Side-chain chemistry of a minibinder against a pentapeptide repeat protein

The site on the pentapeptide repeat-containing protein from Sporolactobacillus posed a problem of mixed chemistry. It was built mostly of loops, with acidic and basic side chains lying among histidines, a tryptophan and a few aliphatic groups. A binder covering such a surface had to make up for the water it displaced from the polar groups while also fitting the nonpolar ones.

Target sequence: MVIEKKTVMLEDLEEGSVLNHCDIESTSERKLLSGIQFNHCSFLIDDFTKTEILDCSFTHCEFSNFNFHKAILYRDTFSVCKFMGTNFIQSTFKDTTFTDCLMTYANFSEAKCTGVRFETNKMNECSFQKVQMKKMEFDRSWIDGIDFSETVLKEINLSSCDFETIRIDVNRAKGLKINQFQATALIASFGIRVVE

Starting minibinder, 89 residues: MTLEEALDKIEELVKKNDELKDKEAKEKFNKAMREARRSGKLNRKEVLEILIRLLKKANLSRKEQDKFMDDVFEILFEIDDEGAIEPGR

The two are predicted to dock like this:
């Protein structure tokens, strides 16, 4: 079912619906979204606490400063979306991809992430503090100022990303992959001089 | 905005910044813009990579580079034409 340029209630949407340029309202305290495509949609509510999102896709949607505290996102895709300062604290992500998103200051602290891919996103100053990561991919993204404090970075590959500074715990960085230029930047950030 | 309008805005950002001088990267940028206009589709991944190369070869601070890219992402967010953008192509 394709819906265009209308205001709809989130609770009225059926699985398989495609929404284009719609305004989305909701009165439910707990939200469940399943099998819906949102393109150029405006969400008139910003509280998605404990919301469950399953098999949904979002393109050109605005979520900056939205609250996804303890939300569960499974098999979702976000393309060309805005998440500036978005609260993902203690959220759970599985098999979910963010592509070409503006995500500066997004907060993933204490999230659980399995099979999450970040591709070509602007993720400067994101917090990934105390995150449980499994099968994570960071691909060609801007991550300067990203905070990985208290996060185990084994199997994480940042070599295609851009940063001058990142926050890591050295004791949790065994197995982290970076390129030689990133290694120089990281060492210099500790105040150690790299000479030729 | 339309794809054409977005391309005009991105080109304006590049043109008005005197520090974006690298000939090879500018040539690739111009080629990508022509191709996007011909095909009606923007190869977002390729364009962003070219813009990053332009910025890193310019005499710009990290903060200035970040601002430029914020502006680019905002323009891309505003494109309204269905099928005009192919993320991660």
């Amino acid at each position: 079912m394709v819906i265009e340029k209308k205001t709809v209630m989130l609770e009225d949407l059926e699985e398989g619906s495609v929404l284009n340029h719609c305004d989305i309202e909701s009165t439910s305290e707990r939200k469940l979204l399943s099998g819906i495509q949102f393109n150029h949609c405006s969400f008139l509510i910003d509280d998605f606490t404990k919301t469950e999102i399953l098999d949904c896709s979002f393109t050109h949607c605005e979520f900056s400063n939205f609250n996804f505290h303890k939300a569960i996102l499974y098999r979702d895709t976000f393309s060309v979306c805005k998440f500036m300062g978005t609260n993902f604290i203690q959220s759970t992500f599985k098999d979910t991809t963010f592509t070409d998103c503006l995500m500066t200051y997004a907060n993933f602290s204490e999230a659980k992430c399995t099979g999450v891919r970040f591709e070509t996103n602007k993720m400067n100053e994101c917090s990934f503090q105390k995150v449980q990561m499994k099968k994570m991919e960071f691909d060609r993204s801007w991550i300067d100022g990203i905070d990985f404090s208290e996060t185990v970075l084994k199997e994480i590959n940042l070599s295609s990303c851009d940063f001058e500074t990142i926050r890591i715990d050295v004791n949790r960085a065994k197995g982290l992959k970076i390129n030689q230029f990133q290694a120089t930047a990281l060492i210099a950030s500790f105040g150690i001089r790299v000479v030729e | 905005m339309t794809l054409e309008e977005a391309l005009d805005k991105i080109e304006e950002l590049v043109k008005k910044n005197d520090e974006l001088k690298d000939k090879e990267a500018k040539e690739k940028f111009n080629k990508a813009m022509r191709e996007a206009r011909r095909s009606g589709k923007l190869n977002r991944k390729e364009v962003l990579e070219i813009l990053i190369r332009l910025l890193k070869k310019a005499n710009l601070s990290r903060k200035e580079q970040d601002k430029f890219m914020d502006d680019v992402f905002e323009i891309l967010f505003e494109i309204d034409d269905e099928g005009a953008i192919e993320p991660g192509r």

All structures and changes in binding described here were computed, and none was measured.

In the starting model, the binder met the target through helix 3, helix 4 and the loop that followed. Each variant was made from the working design, meaning the best design up to that point, and compared with it.

The first variant combined p.Lys45Thr and p.Asp66Asn and was predicted to come out level with the working design. On helix 3, Lys45 had rested against the target's Arg140, placing like charges together, whereas threonine only grazed the target's Asp100, Thr120 and Arg140. On helix 4, Asp66 had sat near the similarly charged target Asp144. Asparagine instead hydrogen-bonded to the target's Asn124 and Trp142 and lay against that tryptophan, as did the binder's Gln65. Relieving these apparent repulsions brought no net benefit, although opposing effects could have cancelled. Neither substitution was kept.

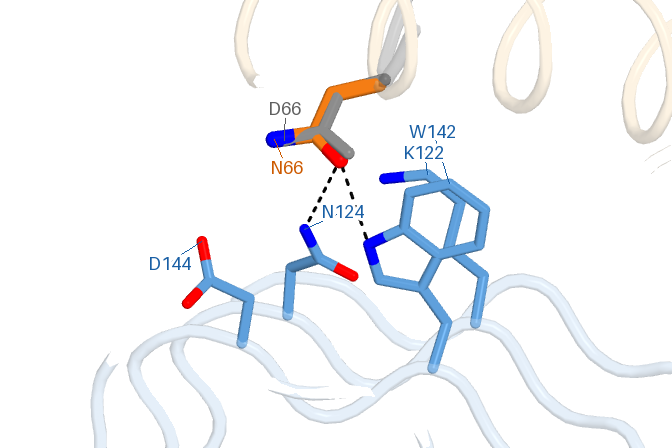
The p.Asp66Asn substitution with target Lys122, Asn124, Trp142 and Asp144, showing the old side chain in gray, the new one in orange and the target residues in blue. These views use one predicted model apiece and draw its polar contacts as dashes; the text goes by what most predictions agree on, which may be fewer bonds.

In the model, p.Arg62Glu rendered the binder far less sticky toward the target. Arg62, on helix 4, had formed salt bridges with the target's Asp144 and Asp162 and lain against its Glu164. The variant could not be placed on the target with confidence, so its contacts were unknown. The likely cause was that a carboxylate now faced an acidic cluster that had previously held a positive charge. Arg62 stayed.

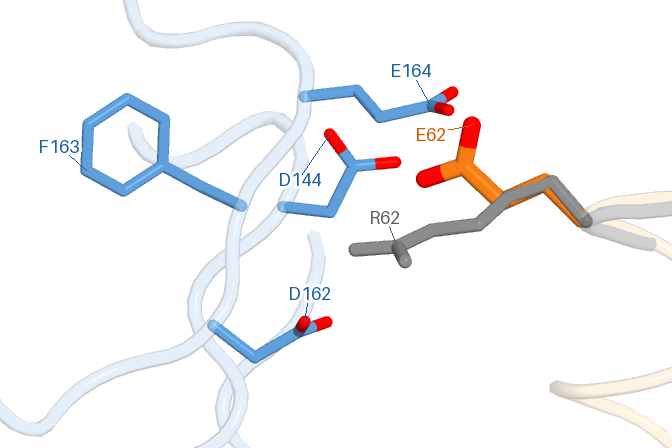
The p.Arg62Glu variant laid onto the earlier design's pose, with target Asp144, Asp162, Phe163 and Glu164.

The p.Lys45Tyr variant's predicted grip on the target was about as tight as before. Tyrosine removed the positive charge beside the target's Arg140 and settled against both that residue and the target's Thr120. However, the binder's Glu49 lost its salt bridge to Arg140, and the binder's Arg89 came close to the same arginine. One unfavorable pairing seemed to have been traded for another, and the substitution was set aside.

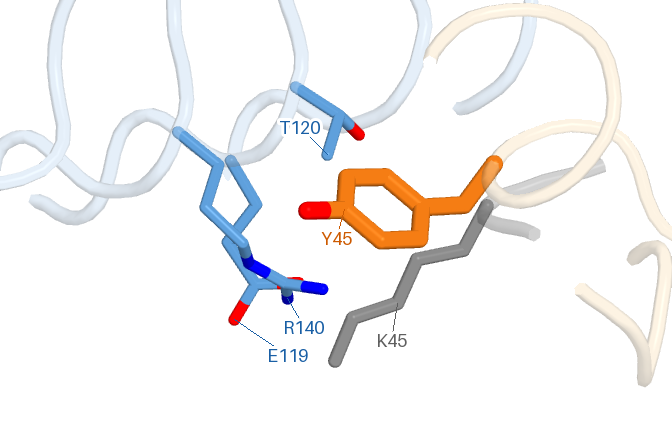
The p.Lys45Tyr substitution with target Glu119, Thr120 and Arg140.

If tested, p.Gly88Glu was expected to finish even with the working design. This position lay in the loop near the binder's C terminus, and neither glycine nor glutamate kept up any contact with the target. A salt bridge appeared elsewhere, between binder Lys45 and target Glu119, without shifting the outcome. The starting sequence remained the working design.

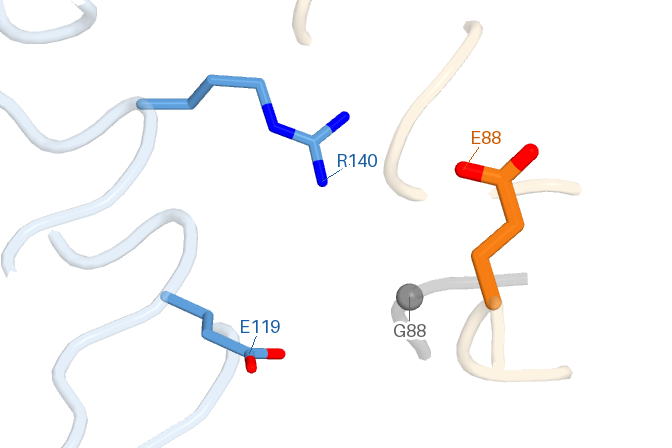
The p.Gly88Glu substitution with target Glu119 and Arg140.

The substitution p.Arg44Val was computed to make the binder stickier. Arg44, on helix 3, had leaned on the target's Val80 and Asp100, while valine touched only Asp100. Nearby, binder Lys45 gained packing with target Thr120, and binder Glu49 with target Arg140. A backbone hydrogen bond to the target's His60 also passed from the binder's Phe77 to its Leu76. The arginine had formed no salt bridge, so shedding its bulky end group may have cost little and let the helix settle. Val44 was carried forward.

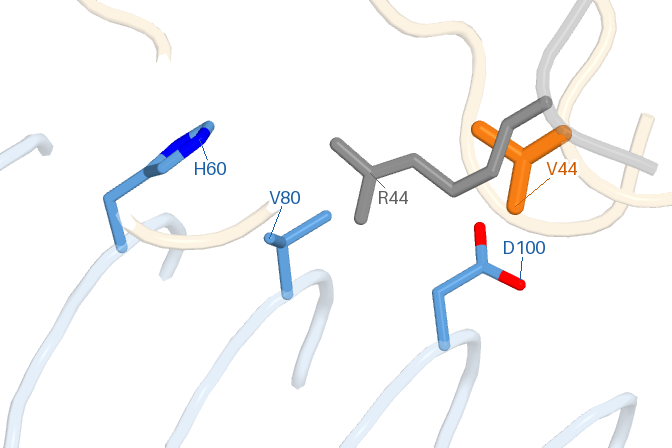
The p.Arg44Val substitution with target His60, Val80 and Asp100.

With p.Ile52Ser, the modelled grip was tighter than before. Ile52, on helix 3, had packed against the target's Trp142, which the small, polar serine scarcely reached. Giving up nonpolar contact with a tryptophan usually carries a cost, so the contacts did not explain this result. Ser52 joined Val44 in the working design.

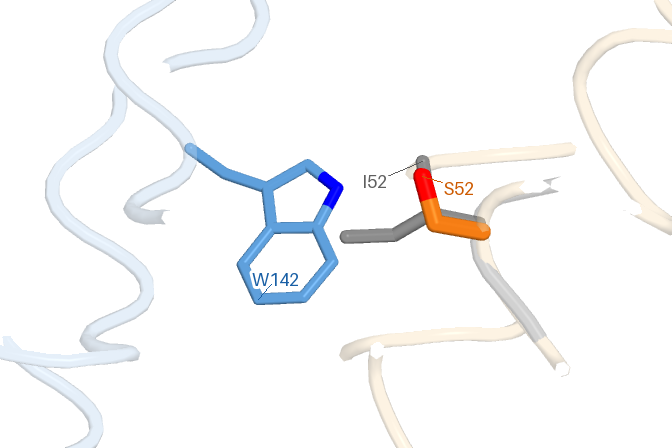
The p.Ile52Ser substitution with target Trp142.

The p.Phe73Trp variant was predicted to fall far behind the working design. Phe73 projected from helix 4 into the middle of the site, among the target's Asp100, Cys101, Leu102, Asn121, Lys122 and Trp142. With tryptophan, no reliable binding arrangement emerged. Although both side chains are aromatic, the larger indole probably did not fit a space that suited a phenyl ring. Phenylalanine was retained.

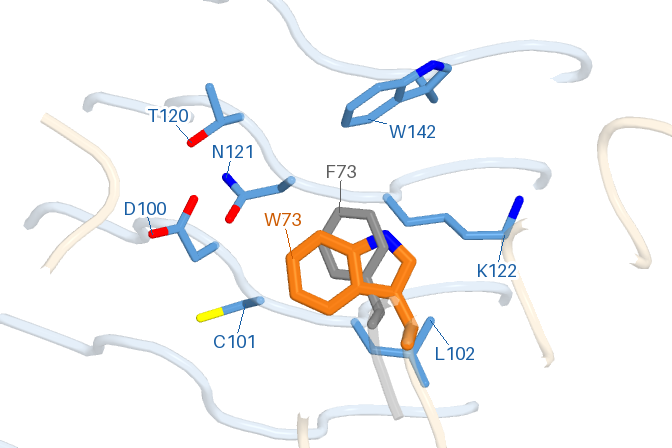
The p.Phe73Trp substitution with target Asp100, Cys101, Leu102, Asn121, Lys122 and Trp142.

Together, p.Phe73Ser and p.Glu74Asp left the binder much less sticky in the prediction, and its position on the target became uncertain. Serine removed the ring that had filled the center of the site. Aspartate shortened the neighboring side chain, which had formed a salt bridge with the target's Lys82. A need for a ring of phenylalanine's size would fit both replacements at position 73, but here the damage could not be assigned to either substitution alone. Both were discarded.

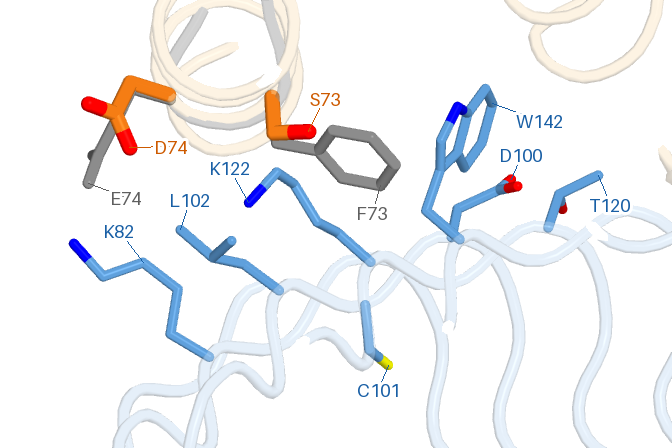
The p.Phe73Ser and p.Glu74Asp variant laid onto the earlier design's pose, with target Lys82, Asp100, Leu102, Lys122 and Trp142.

The p.Asp80Ile variant's computed hold was looser than before. In the working design, Asp80 in the loop after helix 4 lay against the target's His21 and His40 and hydrogen-bonded to both. Isoleucine, whose side chain cannot form such bonds, merely brushed His40. These histidines appeared to prefer a polar partner, and Asp80 was kept.

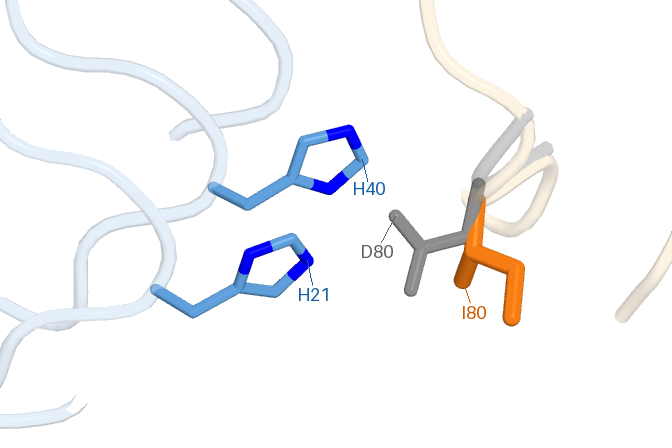
The p.Asp80Ile substitution with target His21 and His40.

In a test, p.Ile79Trp would be expected to trail the working design by a wide margin. Ile79, in the same loop, had hydrogen-bonded through its backbone to the target's His60. Tryptophan lost that bond and made only glancing contact with the target's His40 and His60. Although binder Ser52 gained packing with target Trp142, Arg62 lost its salt bridge to target Asp144, Phe73 its contact with target Asn121, and Asp80 its packing with target His21. Such scattered losses suggested that the large ring had disturbed the seating of the whole binder. Ile79 stayed.

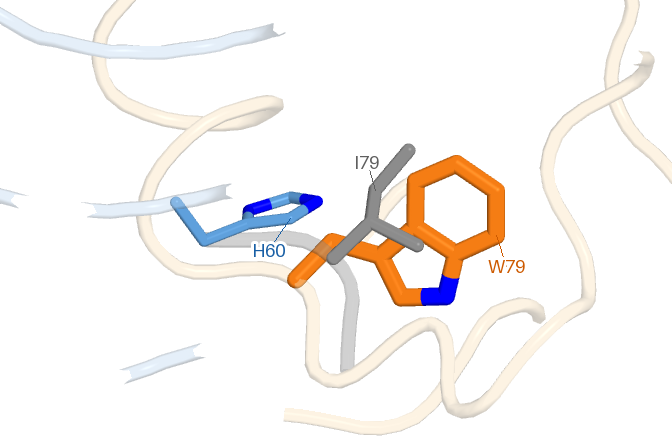
The p.Ile79Trp substitution with target His60.

The pair p.Val44Lys and p.Lys45Thr increased the binder's predicted stickiness. Lys44 reached the target's Val80, where valine had touched its Asp100. Thr45 gave up the salt bridge that lysine had by then formed with target Glu119, but it removed the like charge near target Arg140, stayed against target Thr120 and hydrogen-bonded to Asp100. The binder's Leu48 and Ser52 gained packing with target Asp100 and Trp142, respectively. The backbone bond to target His60 returned from Leu76 to Phe77, and Asp80 lost its hydrogen bond to target His40.

Neither substitution could take the credit alone, particularly since p.Lys45Thr had earlier been part of a neutral pair. Both were carried forward alongside Ser52.

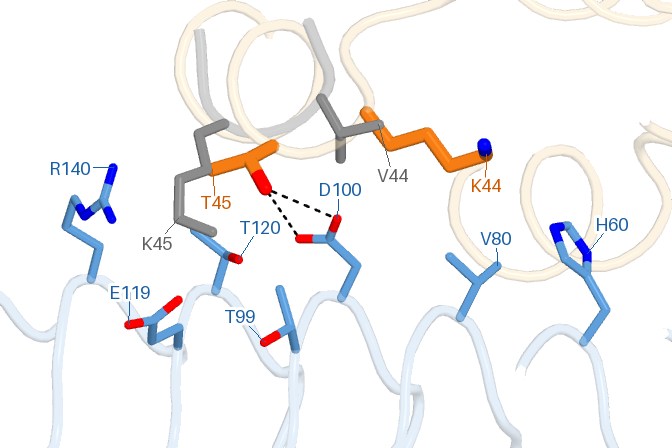
The p.Val44Lys and p.Lys45Thr substitutions with target Val80, Asp100, Glu119, Thr120 and Arg140.

The p.Phe77Gln variant's grip was modelled as far looser than before. On helix 4, Phe77 had lain across the target's His60, Cys61, Glu62, Cys81 and Lys82. Glutamine preserved the backbone hydrogen bond to His60 and added a bond to that residue's own backbone, while binder Glu74 gained contact with target Leu102. The ring's broad packing was gone, however, and the new contacts apparently could not replace it. Phe77 was retained.

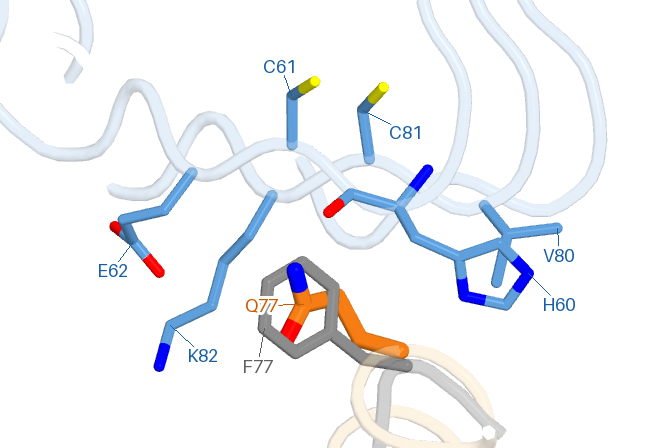
The p.Phe77Gln substitution with target His60, Cys61, Glu62, Cys81 and Lys82.

Taken alone, p.Asp66Asn was predicted to come out behind the working design. By this stage Asp66 rested against the target's Lys122 and hydrogen-bonded to its Asn124, though it was still near the target's Asp144. Asparagine kept the hydrogen bond and removed the like charge, but lost the contact with Lys122. The carboxylate may have gained more from the nearby lysine than it paid for the nearby aspartate. The earlier neutral result had involved a different background and a second substitution. Asp66 stayed.

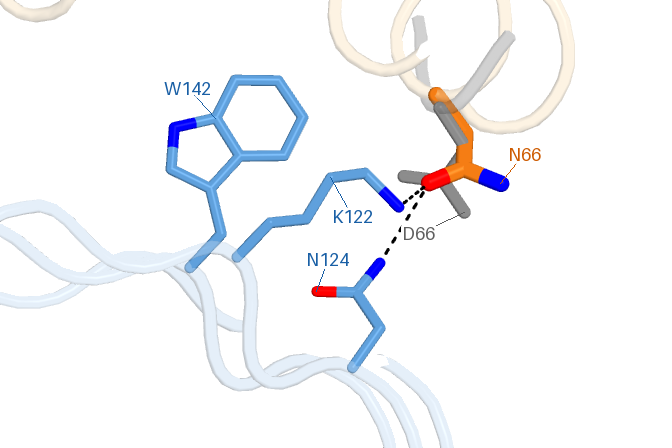
The p.Asp66Asn substitution with target Lys122, Asn124 and Trp142.

By computation, p.Asp70Tyr made the binder neither more nor less sticky. Asp70, on helix 4, had formed a salt bridge with the target's Lys122, whereas tyrosine lay against the target's Leu102. The binder's Asp66 took over the bridge to Lys122 and gave up its hydrogen bond to target Asn124. The gains and losses seemed to balance, perhaps because the lysine still had an acidic partner. The substitution was not adopted.

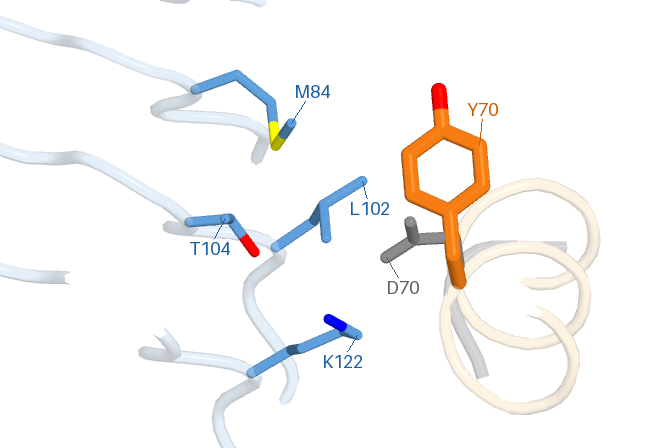
The p.Asp70Tyr substitution with target Met84, Leu102, Thr104 and Lys122.

With p.Asp66Tyr, the expected grip was looser than before. Tyrosine packed against the target's Lys122 and Asp144 and hydrogen-bonded to the latter, but the bond to target Asn124 was lost. Like asparagine, it removed the negative charge near Lys122, which supported the inference that this charge was useful in the working design. Aspartate was again retained.

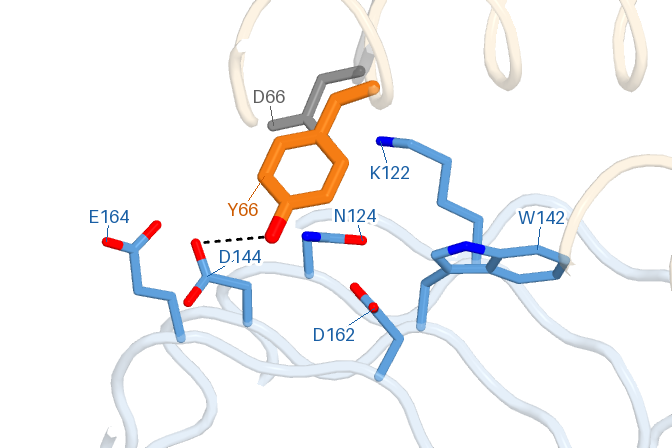
The p.Asp66Tyr substitution with target Lys122, Asn124, Trp142 and Asp144.

The best design overall therefore carried p.Arg44Lys, p.Lys45Thr and p.Ile52Ser relative to the start, all on helix 3. It was predicted to bind far better than the starting design, and its interface was modelled with confidence.

Final sequence: MTLEEALDKIEELVKKNDELKDKEAKEKFNKAMREARRSGKLNKTEVLEILSRLLKKANLSRKEQDKFMDDVFEILFEIDDEGAIEPGR

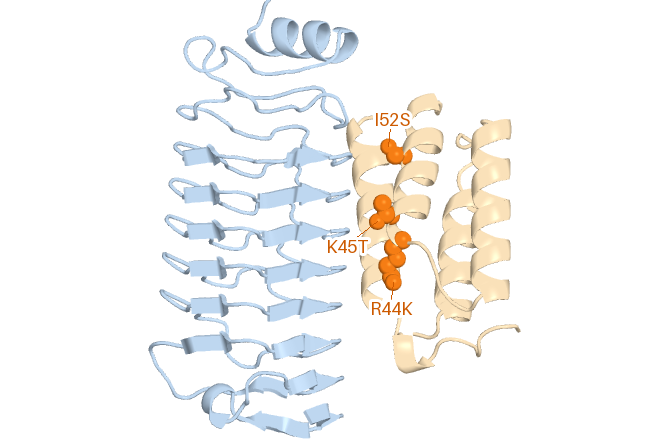
The whole final complex, with the target in pale blue, the binder in pale orange and the side chains that differ from the start as orange spheres.

Taken together, the predictions favored a binder anchored by helix 4. They called for phenylalanine at position 73, among the target's Leu102, Lys122 and Trp142, another phenylalanine at 77, beside the target's His60 and Lys82, and arginine at 62, facing the target's Asp162 and Glu164. Around these anchors they favored aspartate at 66, near target Lys122 and Asn124, while position 70 accepted either aspartate or tyrosine. The binder's Met69 and Glu74 also made contacts, but neither was varied alone. In the following loop, the models preferred Ile79, with its backbone bonded to the target's histidines, and a hydrogen-bonding aspartate at 80. On helix 3 they favored lysine at 44 together with threonine at 45, and a small serine at 52.

The predictions argued against an acid at 62, tryptophan at 73 or 79, glutamine in place of the ring at 77, and isoleucine at 80, as well as serine at 73 combined with aspartate at 74. They also argued against neutralizing Asp66 merely because a like charge lay nearby, since on this mixed surface each side chain had to be judged against all of its neighbors.